Editing an antibody against argininosuccinate lyase

The starting design was an antibody Fv, a pair of heavy-chain and light-chain variable domains, and the model could not settle on how it sat against its target. That target was argininosuccinate lyase from an Ignavibacteria bacterium, possibly just one domain of it. Nothing was measured in a lab: the structures were computed, and each effect was judged by how a prediction model rated the interface.

Target sequence: MKKAFYLAVFAVLFFAASQEVSAQAAQDFTLVNQTGVSIYQLHVSPSDTKMWGDDVLASGVLNSGTQTGIVFSPANEVCLYDIKVTDKDGSSLYWTGVDLCKYAEITLYYDFDKAEGTATFK

Starting design: VH: EVQLVESGGGLVQPGRSLRLSCAASGFSGFGNPMHWARQVPGKGLEWVSGIINSGATKEYADSVKGRFAMSRDNAKNSLYLEMNSLRTEDTALYYCAKAVLSELYPNYYYMAVWGQGTTVTVSS VL: DIQMTQSPSSLSASVGDRVTITCRASQSVESSLSWYQQKPGKAPKLLINSASTLQSGVPPWFSGSGSGTDFTLTISSLQPEDFATYYCQQSLKYPWTFGQGTKVEIK

Computed backbone of the complex, before any changes:
Amino acid sequence: MKKAFYLAVFAVLFFAASQEVSAQAAQDFTLVNQTGVSIYQLHVSPSDTKMWGDDVLASGVLNSGTQTGIVFSPANEVCLYDIKVTDKDGSSLYWTGVDLCKYAEITLYYDFDKAEGTATFK
Amino acid sequence: EVQLVESGGGLVQPGRSLRLSCAASGFSGFGNPMHWARQVPGKGLEWVSGIINSGATKEYADSVKGRFAMSRDNAKNSLYLEMNSLRTEDTALYYCAKAVLSELYPNYYYMAVWGQGTTVTVSS
Amino acid sequence: DIQMTQSPSSLSASVGDRVTITCRASQSVESSLSWYQQKPGKAPKLLINSASTLQSGVPPWFSGSGSGTDFTLTISSLQPEDFATYYCQQSLKYPWTFGQGTKVEIK
């Protein structure tokens, strides 16, 4: 179980309506929010970049107890990504070096007493 | 919306101690690093100390290191600054602040939310 | 410690003027540089993070630029509510350090 700390990057939260997707991109995954905190921004970016991209959720909110699919369009060869989630007040959790070619489901947890996030990867 | 309220300031003699508190309200999300800064009346801002969200790692300005001790109680959404061996140059308005992570860069933090401050006067 | 030097220390300007404030670091702070506005009797307010990223709700006539050691805050058309003291701050290395401030006064 990987321990979370602060920071982010991007992937796109939308259906892949503008591209022919004959197979799921290797990096596609389900994000499950079990933190007890509503997520207002989601950033997913290659681990080797020095900057993160745009908020994947745009104006959407991923409430605790819910999940969303994250689709990569276009697909690429990069497997290692960093992931950041941000609450309404701008506080964040993040995980680095996540192999999205290996894992297709990420579940996020948060311990309010320790102020620490954790994740499971499947 | 997160609001920060400092308390515990007052008039004390040199060599004495004082404990500042910062209560966060409207907080319902993830933990965040917290900081203390101070401002001598009519002068600029000085960073005093910072603490990570878990409370395990703390940093202090050289001018206060060894005299000030910072802690947090996440269950109470409270931040504390124990100020020992106070000196006249510690006289200032003390602010607590919430640090927020940059949207663009990993590991860049900024003091995004500030309290109104509490005044500490160290005088004979 | 990283010293942050602002220039000028103060200036007088009229509404509508373009105002430029510079901040120089004694060593590279990359882009980990923020700008704060402080009005008398008030706490500092964050304007710009990451050298150039405007905070939500900050007027569009504020902008920031620079990286490394040299940074600029620009107020493209000064408004009555913009008369205040401005501080830069580096947050790359502890201890975090502020510039000495730039007071912008009405002419």

Residues are numbered sequentially along each chain, without an antibody numbering scheme. Each step was made on the best design so far and compared with it.

The first step was heavy-chain Phe30→Leu, replacing an aromatic ring in CDR-H1 that had no reliable contacts yet. Incorporating the edit was predicted to reduce affinity. The pose remained uncertain, so no particular contact could be blamed.

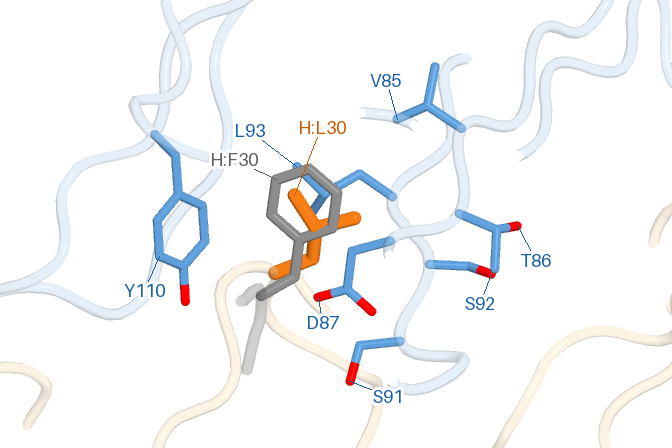
Heavy-chain Phe30→Leu near target Val85, Leu93 and Tyr110, with the old side chain gray, the new one orange and target residues blue. Throughout, dashed lines are the polar contacts of just the one model drawn; a bond that most other predictions lack is treated as absent in the text.

Heavy-chain Phe30→Tyr kept the same ring and added a hydroxyl. With tyrosine in place, predicted binding was weaker than for the best design so far. This variant also lacked a dependable pose, but aromatic character alone did not seem to be enough.

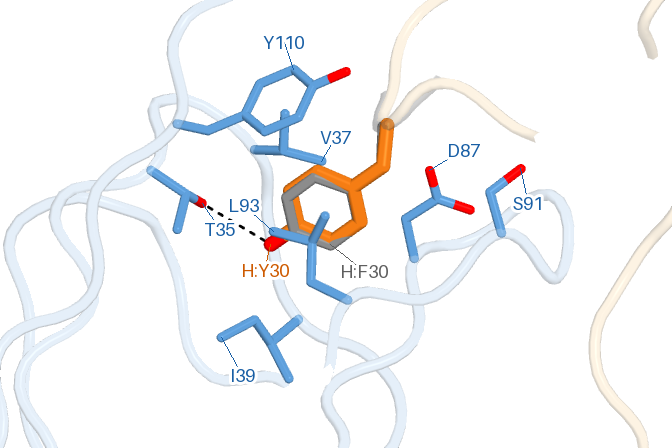
Heavy-chain Phe30→Tyr near target Thr35, Val37, Ile39 and Tyr110.

Heavy-chain Leu101→Pro and Asn107→Gly changed two CDR-H3 residues whose partners were unknown. The computed outcome for engagement of the target was a loss. Proline restricts a backbone and glycine loosens it, but with the placement unresolved, neither effect could be tied to the result.

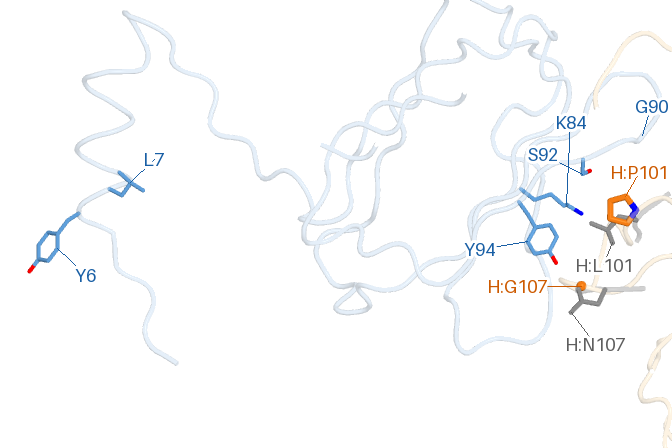
Heavy-chain Leu101→Pro and Asn107→Gly, with target Lys84, Ser92 and Tyr94.

The next step paired heavy-chain Gly26→Ala in CDR-H1 with Asn107→Leu in CDR-H3, neither position having established contacts. The predicted effect on binding was unfavorable. Both edits added nonpolar surface, yet no clear docking emerged to explain the decline.

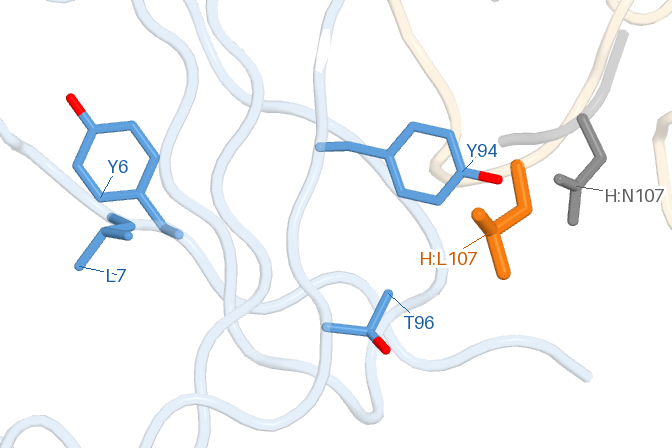
Heavy-chain Asn107→Leu, with target Tyr6, Leu7, Tyr94 and Thr96.

Heavy-chain Phe30→Met came with Leu104→Gln in CDR-H3, replacing two hydrophobic residues that had no known partners. Incorporating the pair was expected to lower affinity. The complex stayed ill defined, and the two effects could not be separated.

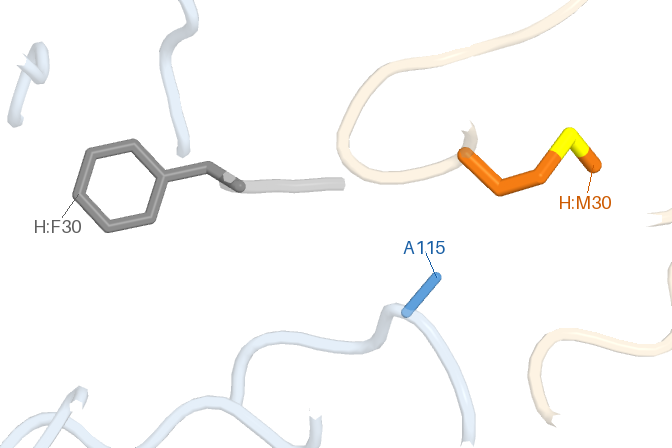
Heavy-chain Phe30→Met and target Ala115, with the old binder laid onto the new pose.

Heavy-chain Gly29→Ile put a branched side chain on a CDR-H1 position that had neither a side chain nor a defined contact. With isoleucine there, modelled binding was weaker. The loop may have needed glycine's flexibility, though there was no trustworthy pose to show it.

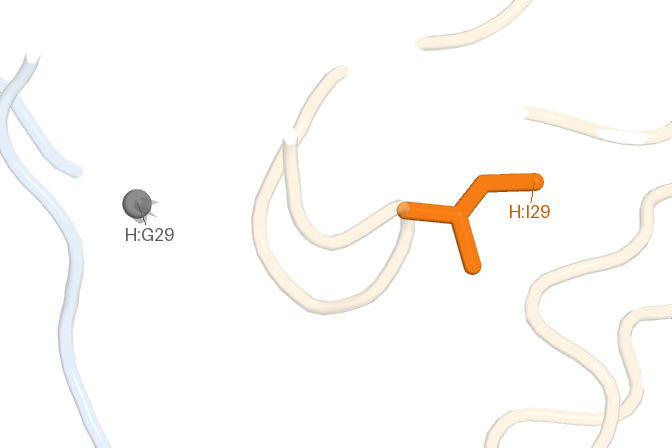
Heavy-chain Gly29→Ile, with the old binder laid onto the new pose and no target residue close enough to draw.

Heavy-chain Leu101→Tyr exchanged the still unplaced leucine for a larger, aromatic residue. The predicted outcome was a loss of engagement. The antibody again found no convincing position, leaving the cause open.

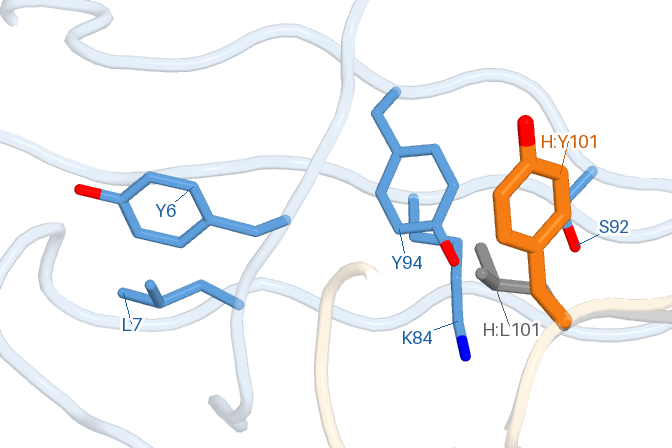
Heavy-chain Leu101→Tyr, with target Lys84, Ser92 and Tyr94.

Heavy-chain Tyr109→Arg brought positive charge to a CDR-H3 position with no assigned contacts. Its computed effect on binding was unfavorable, and the pose was too uncertain to say why. The starting design remained the best design so far.

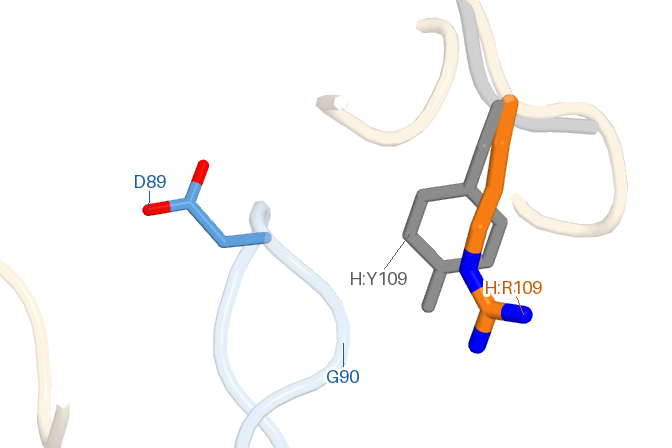
Heavy-chain Tyr109→Arg near target Asp89 and Gly90, with the old binder laid onto the new pose.

Heavy-chain Ser54→Asn replaced a small CDR-H2 hydroxyl, also without a known partner, with an amide. Incorporating it was predicted to boost affinity. The antibody now took a confident pose, in which Asn54 lay against target Glu116 and hydrogen-bonded to it. The amide's longer reach plausibly helped fix CDR-H2 on this strand. The edit was carried forward.

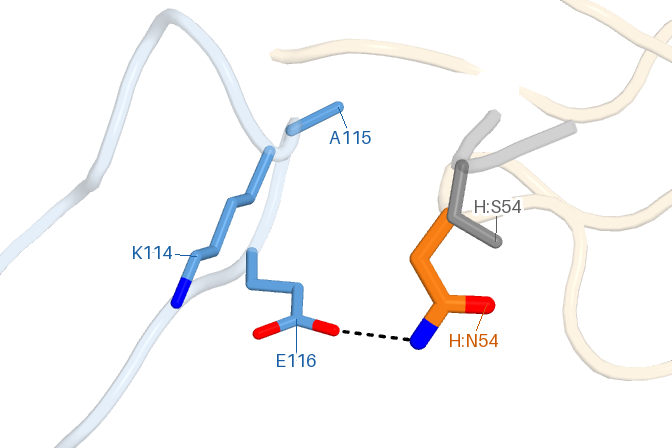
Heavy-chain Ser54→Asn beside target Lys114, Ala115 and Glu116.

The following step combined heavy-chain Asn54→Met and Lys98→Phe. Asn54 had bonded to target Glu116, and Lys98 in CDR-H3 to target Ser91. With both edits in place, predicted binding was far weaker, and the pose became uncertain again. Neither new side chain could donate a hydrogen bond, a likely reason, although their shares of the damage were unknown.

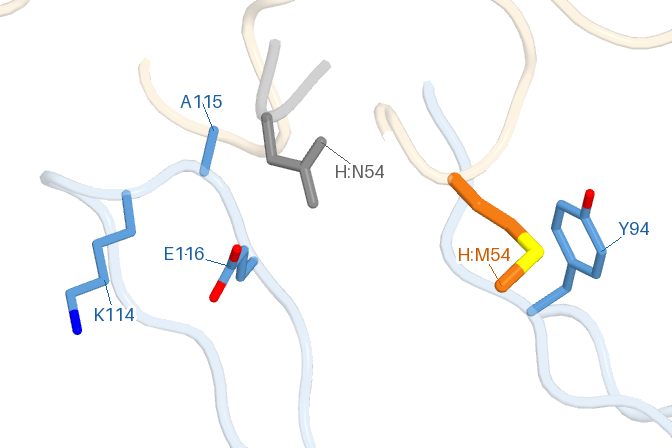
Heavy-chain Asn54→Met near target Ala115 and Glu116, with the variant laid onto the earlier design's pose.

Heavy-chain Leu104→Lys and Pro106→Lys placed two positive charges in CDR-H3. Leu104 had shared a backbone hydrogen bond with target Trp52, and Pro106 had rested against that tryptophan. The computed outcome was a large improvement, and both edits were kept.

Lys104 retained the backbone bond and added packing against target Met51. Lys106 lay along the target's loop from Thr49 to Trp52, formed a salt bridge with Asp82, and hydrogen-bonded to Ser45 and the backbones of Pro46 and Thr49. Its own backbone paired with that of target Lys50. Lysine offers a hydrocarbon stem for packing, a charged tip, and the backbone NH that proline lacks. These contacts suggested a major role for Lys106, though this step could not divide the credit.

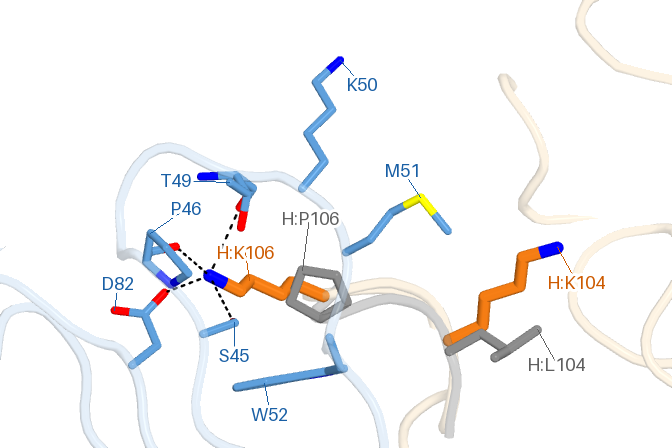
Heavy-chain Pro106→Lys and Leu104→Lys, with target Ser45, Met51, Trp52 and Asp82.

Heavy-chain Lys106→Leu changed only the residue that bridged to target Asp82 and bonded to Ser45 and the adjoining loop. The predicted effect on binding was strongly unfavorable. Leucine kept the backbone bond to target Lys50 and packed against Lys50, Trp52, Tyr94 and Thr96, but the salt bridge and the other hydrogen bonds vanished. Heavy-chain Asn74 also lost contact with target Ala115. Packing and a backbone NH apparently could not substitute for an amine held among oxygen atoms.

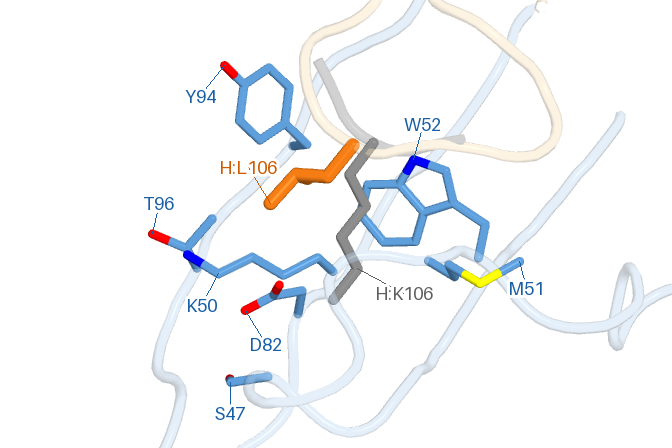
Heavy-chain Lys106→Leu, with target Lys50, Trp52, Asp82 and Tyr94.

Heavy-chain Asn54→Arg and Leu101→Phe enlarged the residue bonded to target Glu116 and the one nestled against target Lys84 and Tyr94. Incorporating them was predicted to reduce affinity sharply. Despite its complementary charge, Arg54 made no bond to Glu116 and only grazed target Tyr94 and Ala115. Phe101 kept Tyr94 but lost Lys84, and heavy-chain Asn53 lost its hydrogen bond to the Ala115 backbone. Either larger side chain may have spoiled the fit.

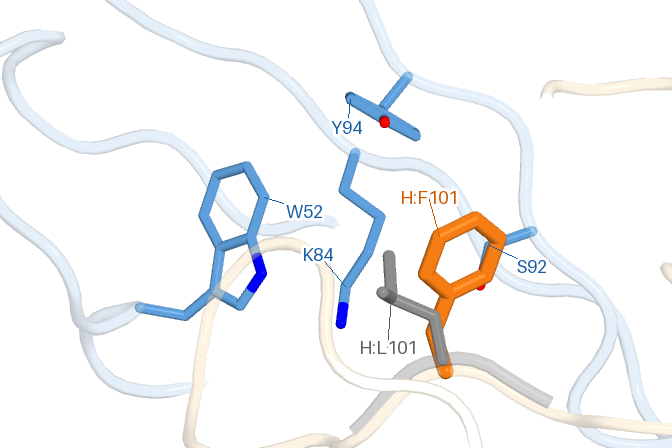
Heavy-chain Leu101→Phe, with target Trp52, Lys84 and Tyr94.

Next came heavy-chain Asn53→Glu in CDR-H2 and Val100→Leu in CDR-H3. Asn53 had bonded to the backbone of target Ala115, while Val100 had touched target Gly90. With these edits in place, modelled binding was stronger, and both were carried forward. Glu53 gave up the hydrogen bond and merely brushed Ala115, whereas Leu100 covered both Gly90 and Ser91. Wider packing was a plausible source of the gain, but neither edit was tested alone.

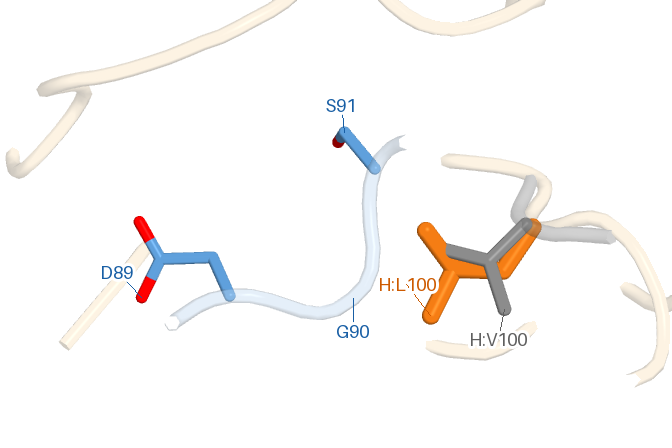
Heavy-chain Val100→Leu beside target Asp89, Gly90 and Ser91.

Heavy-chain Leu100→Ile and Tyr109→Phe were conservative edits to the leucine covering target Gly90 and Ser91 and a tyrosine that grazed target Tyr94. The predicted outcome for engagement was a loss. Ile100 reached only Gly90, as valine had, and Phe109 held no consistent contact. Branching close to the backbone may suit position 100 less well, although the missing hydroxyl at 109 could also have mattered.

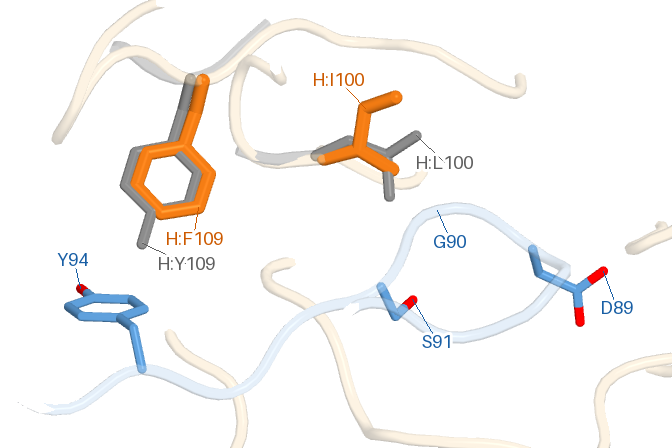
Heavy-chain Leu100→Ile and Tyr109→Phe, with target Gly90, Ser91 and Tyr94.

Heavy-chain Asn32→Gln lengthened a CDR-H1 residue that hydrogen-bonded to target Ser91, while Leu101→Glu replaced the leucine against target Lys84 and Tyr94. The computed effect on binding was essentially null, so neither was kept. Gln32 leaned on Ser91 and bonded to the Ser92 backbone, and Glu101 traded its packing for a salt bridge with Lys84. The new interactions seemed to be worth about as much as the old.

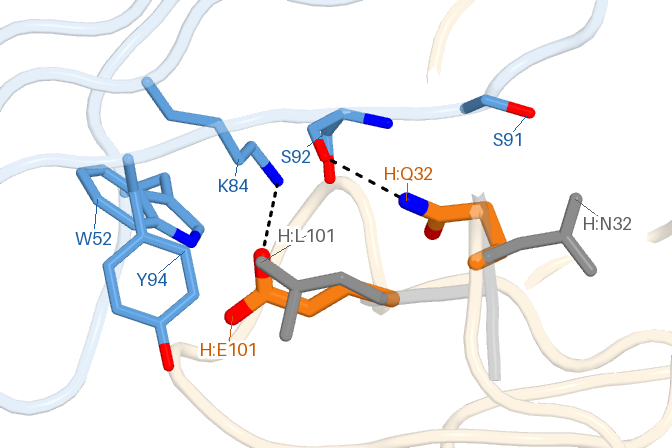
Heavy-chain Leu101→Glu and Asn32→Gln, with target Lys84, Ser91, Ser92 and Tyr94.

Heavy-chain Leu101→Glu was also tried with Thr57→Glu in CDR-H2. Leu101 again started against target Lys84 and Tyr94, and Thr57 had no lasting contact. Incorporating this pair was predicted to leave affinity about the same, and it was set aside. Glu57 stayed unengaged, Glu101 again bridged to Lys84, and heavy-chain Lys106 lost a hydrogen bond to target Thr49. A salt bridge must repay the cost of shedding water and any packing it displaces, which may explain the lack of gain.

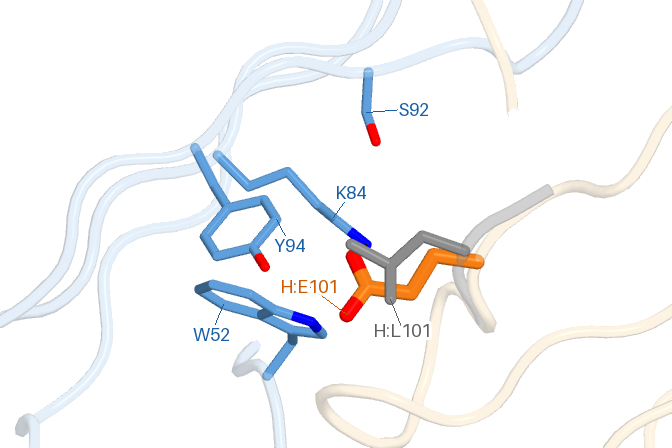
Heavy-chain Leu101→Glu, with target Trp52, Lys84, Ser92 and Tyr94.

The best design overall carried heavy-chain Asn53→Glu, Ser54→Asn, Val100→Leu, Leu104→Lys and Pro106→Lys. It had a confident modelled interface and was predicted to bind far better than the start.

Final design: VH: EVQLVESGGGLVQPGRSLRLSCAASGFSGFGNPMHWARQVPGKGLEWVSGIIENGATKEYADSVKGRFAMSRDNAKNSLYLEMNSLRTEDTALYYCAKALLSEKYKNYYYMAVWGQGTTVTVSS VL: DIQMTQSPSSLSASVGDRVTITCRASQSVESSLSWYQQKPGKAPKLLINSASTLQSGVPPWFSGSGSGTDFTLTISSLQPEDFATYYCQQSLKYPWTFGQGTKVEIK

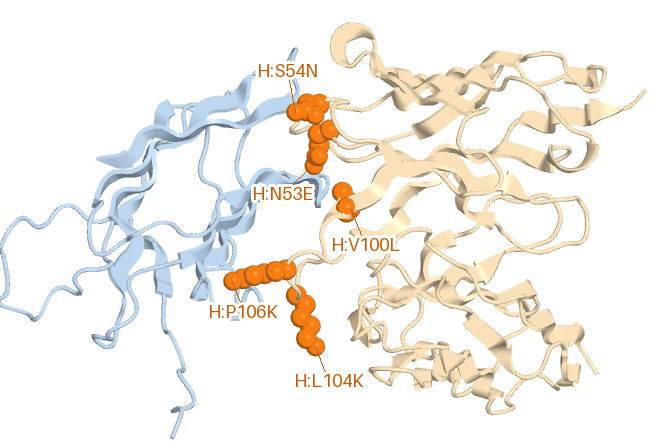
The whole final complex, with the target pale blue, the binder pale orange and side chains that differ from the start as orange spheres.

Against this target, the predictions most clearly favored lysine at heavy-chain 106, with its stem along the Thr49 to Trp52 loop and its amine reaching Asp82, Ser45 and nearby backbone oxygens. Around it, heavy-chain Lys104 and Tyr105 covered target Met51, Glu103 bonded to target Gln41, and the Ser102 backbone bonded to target Lys84. Light-chain Glu30 added a salt bridge to target Lys50.

The predictions also favored a compact amide at heavy-chain 54, facing target Glu116, and leucine at heavy-chain 100, over target Gly90 and Ser91. Heavy-chain 101 appeared to accept either leucine for packing or glutamate for pairing with target Lys84. In CDR-H1, heavy-chain Phe30 filled a largely hydrophobic patch including target Val37, Val85, Leu93 and Tyr110, supported by hydrogen bonds from the neighboring Gly31 backbone and Asn32. Every replacement for Phe30 had fared worse, though all were tried before the pose settled.

The changes to avoid, by these predictions, were a nonpolar residue at heavy-chain 106 and, less certainly because most came in paired edits, long side chains at 54, aromatic rings at 101 and the loss of Lys98. Charge was best placed where the side chain could both reach its partner and pack along the way.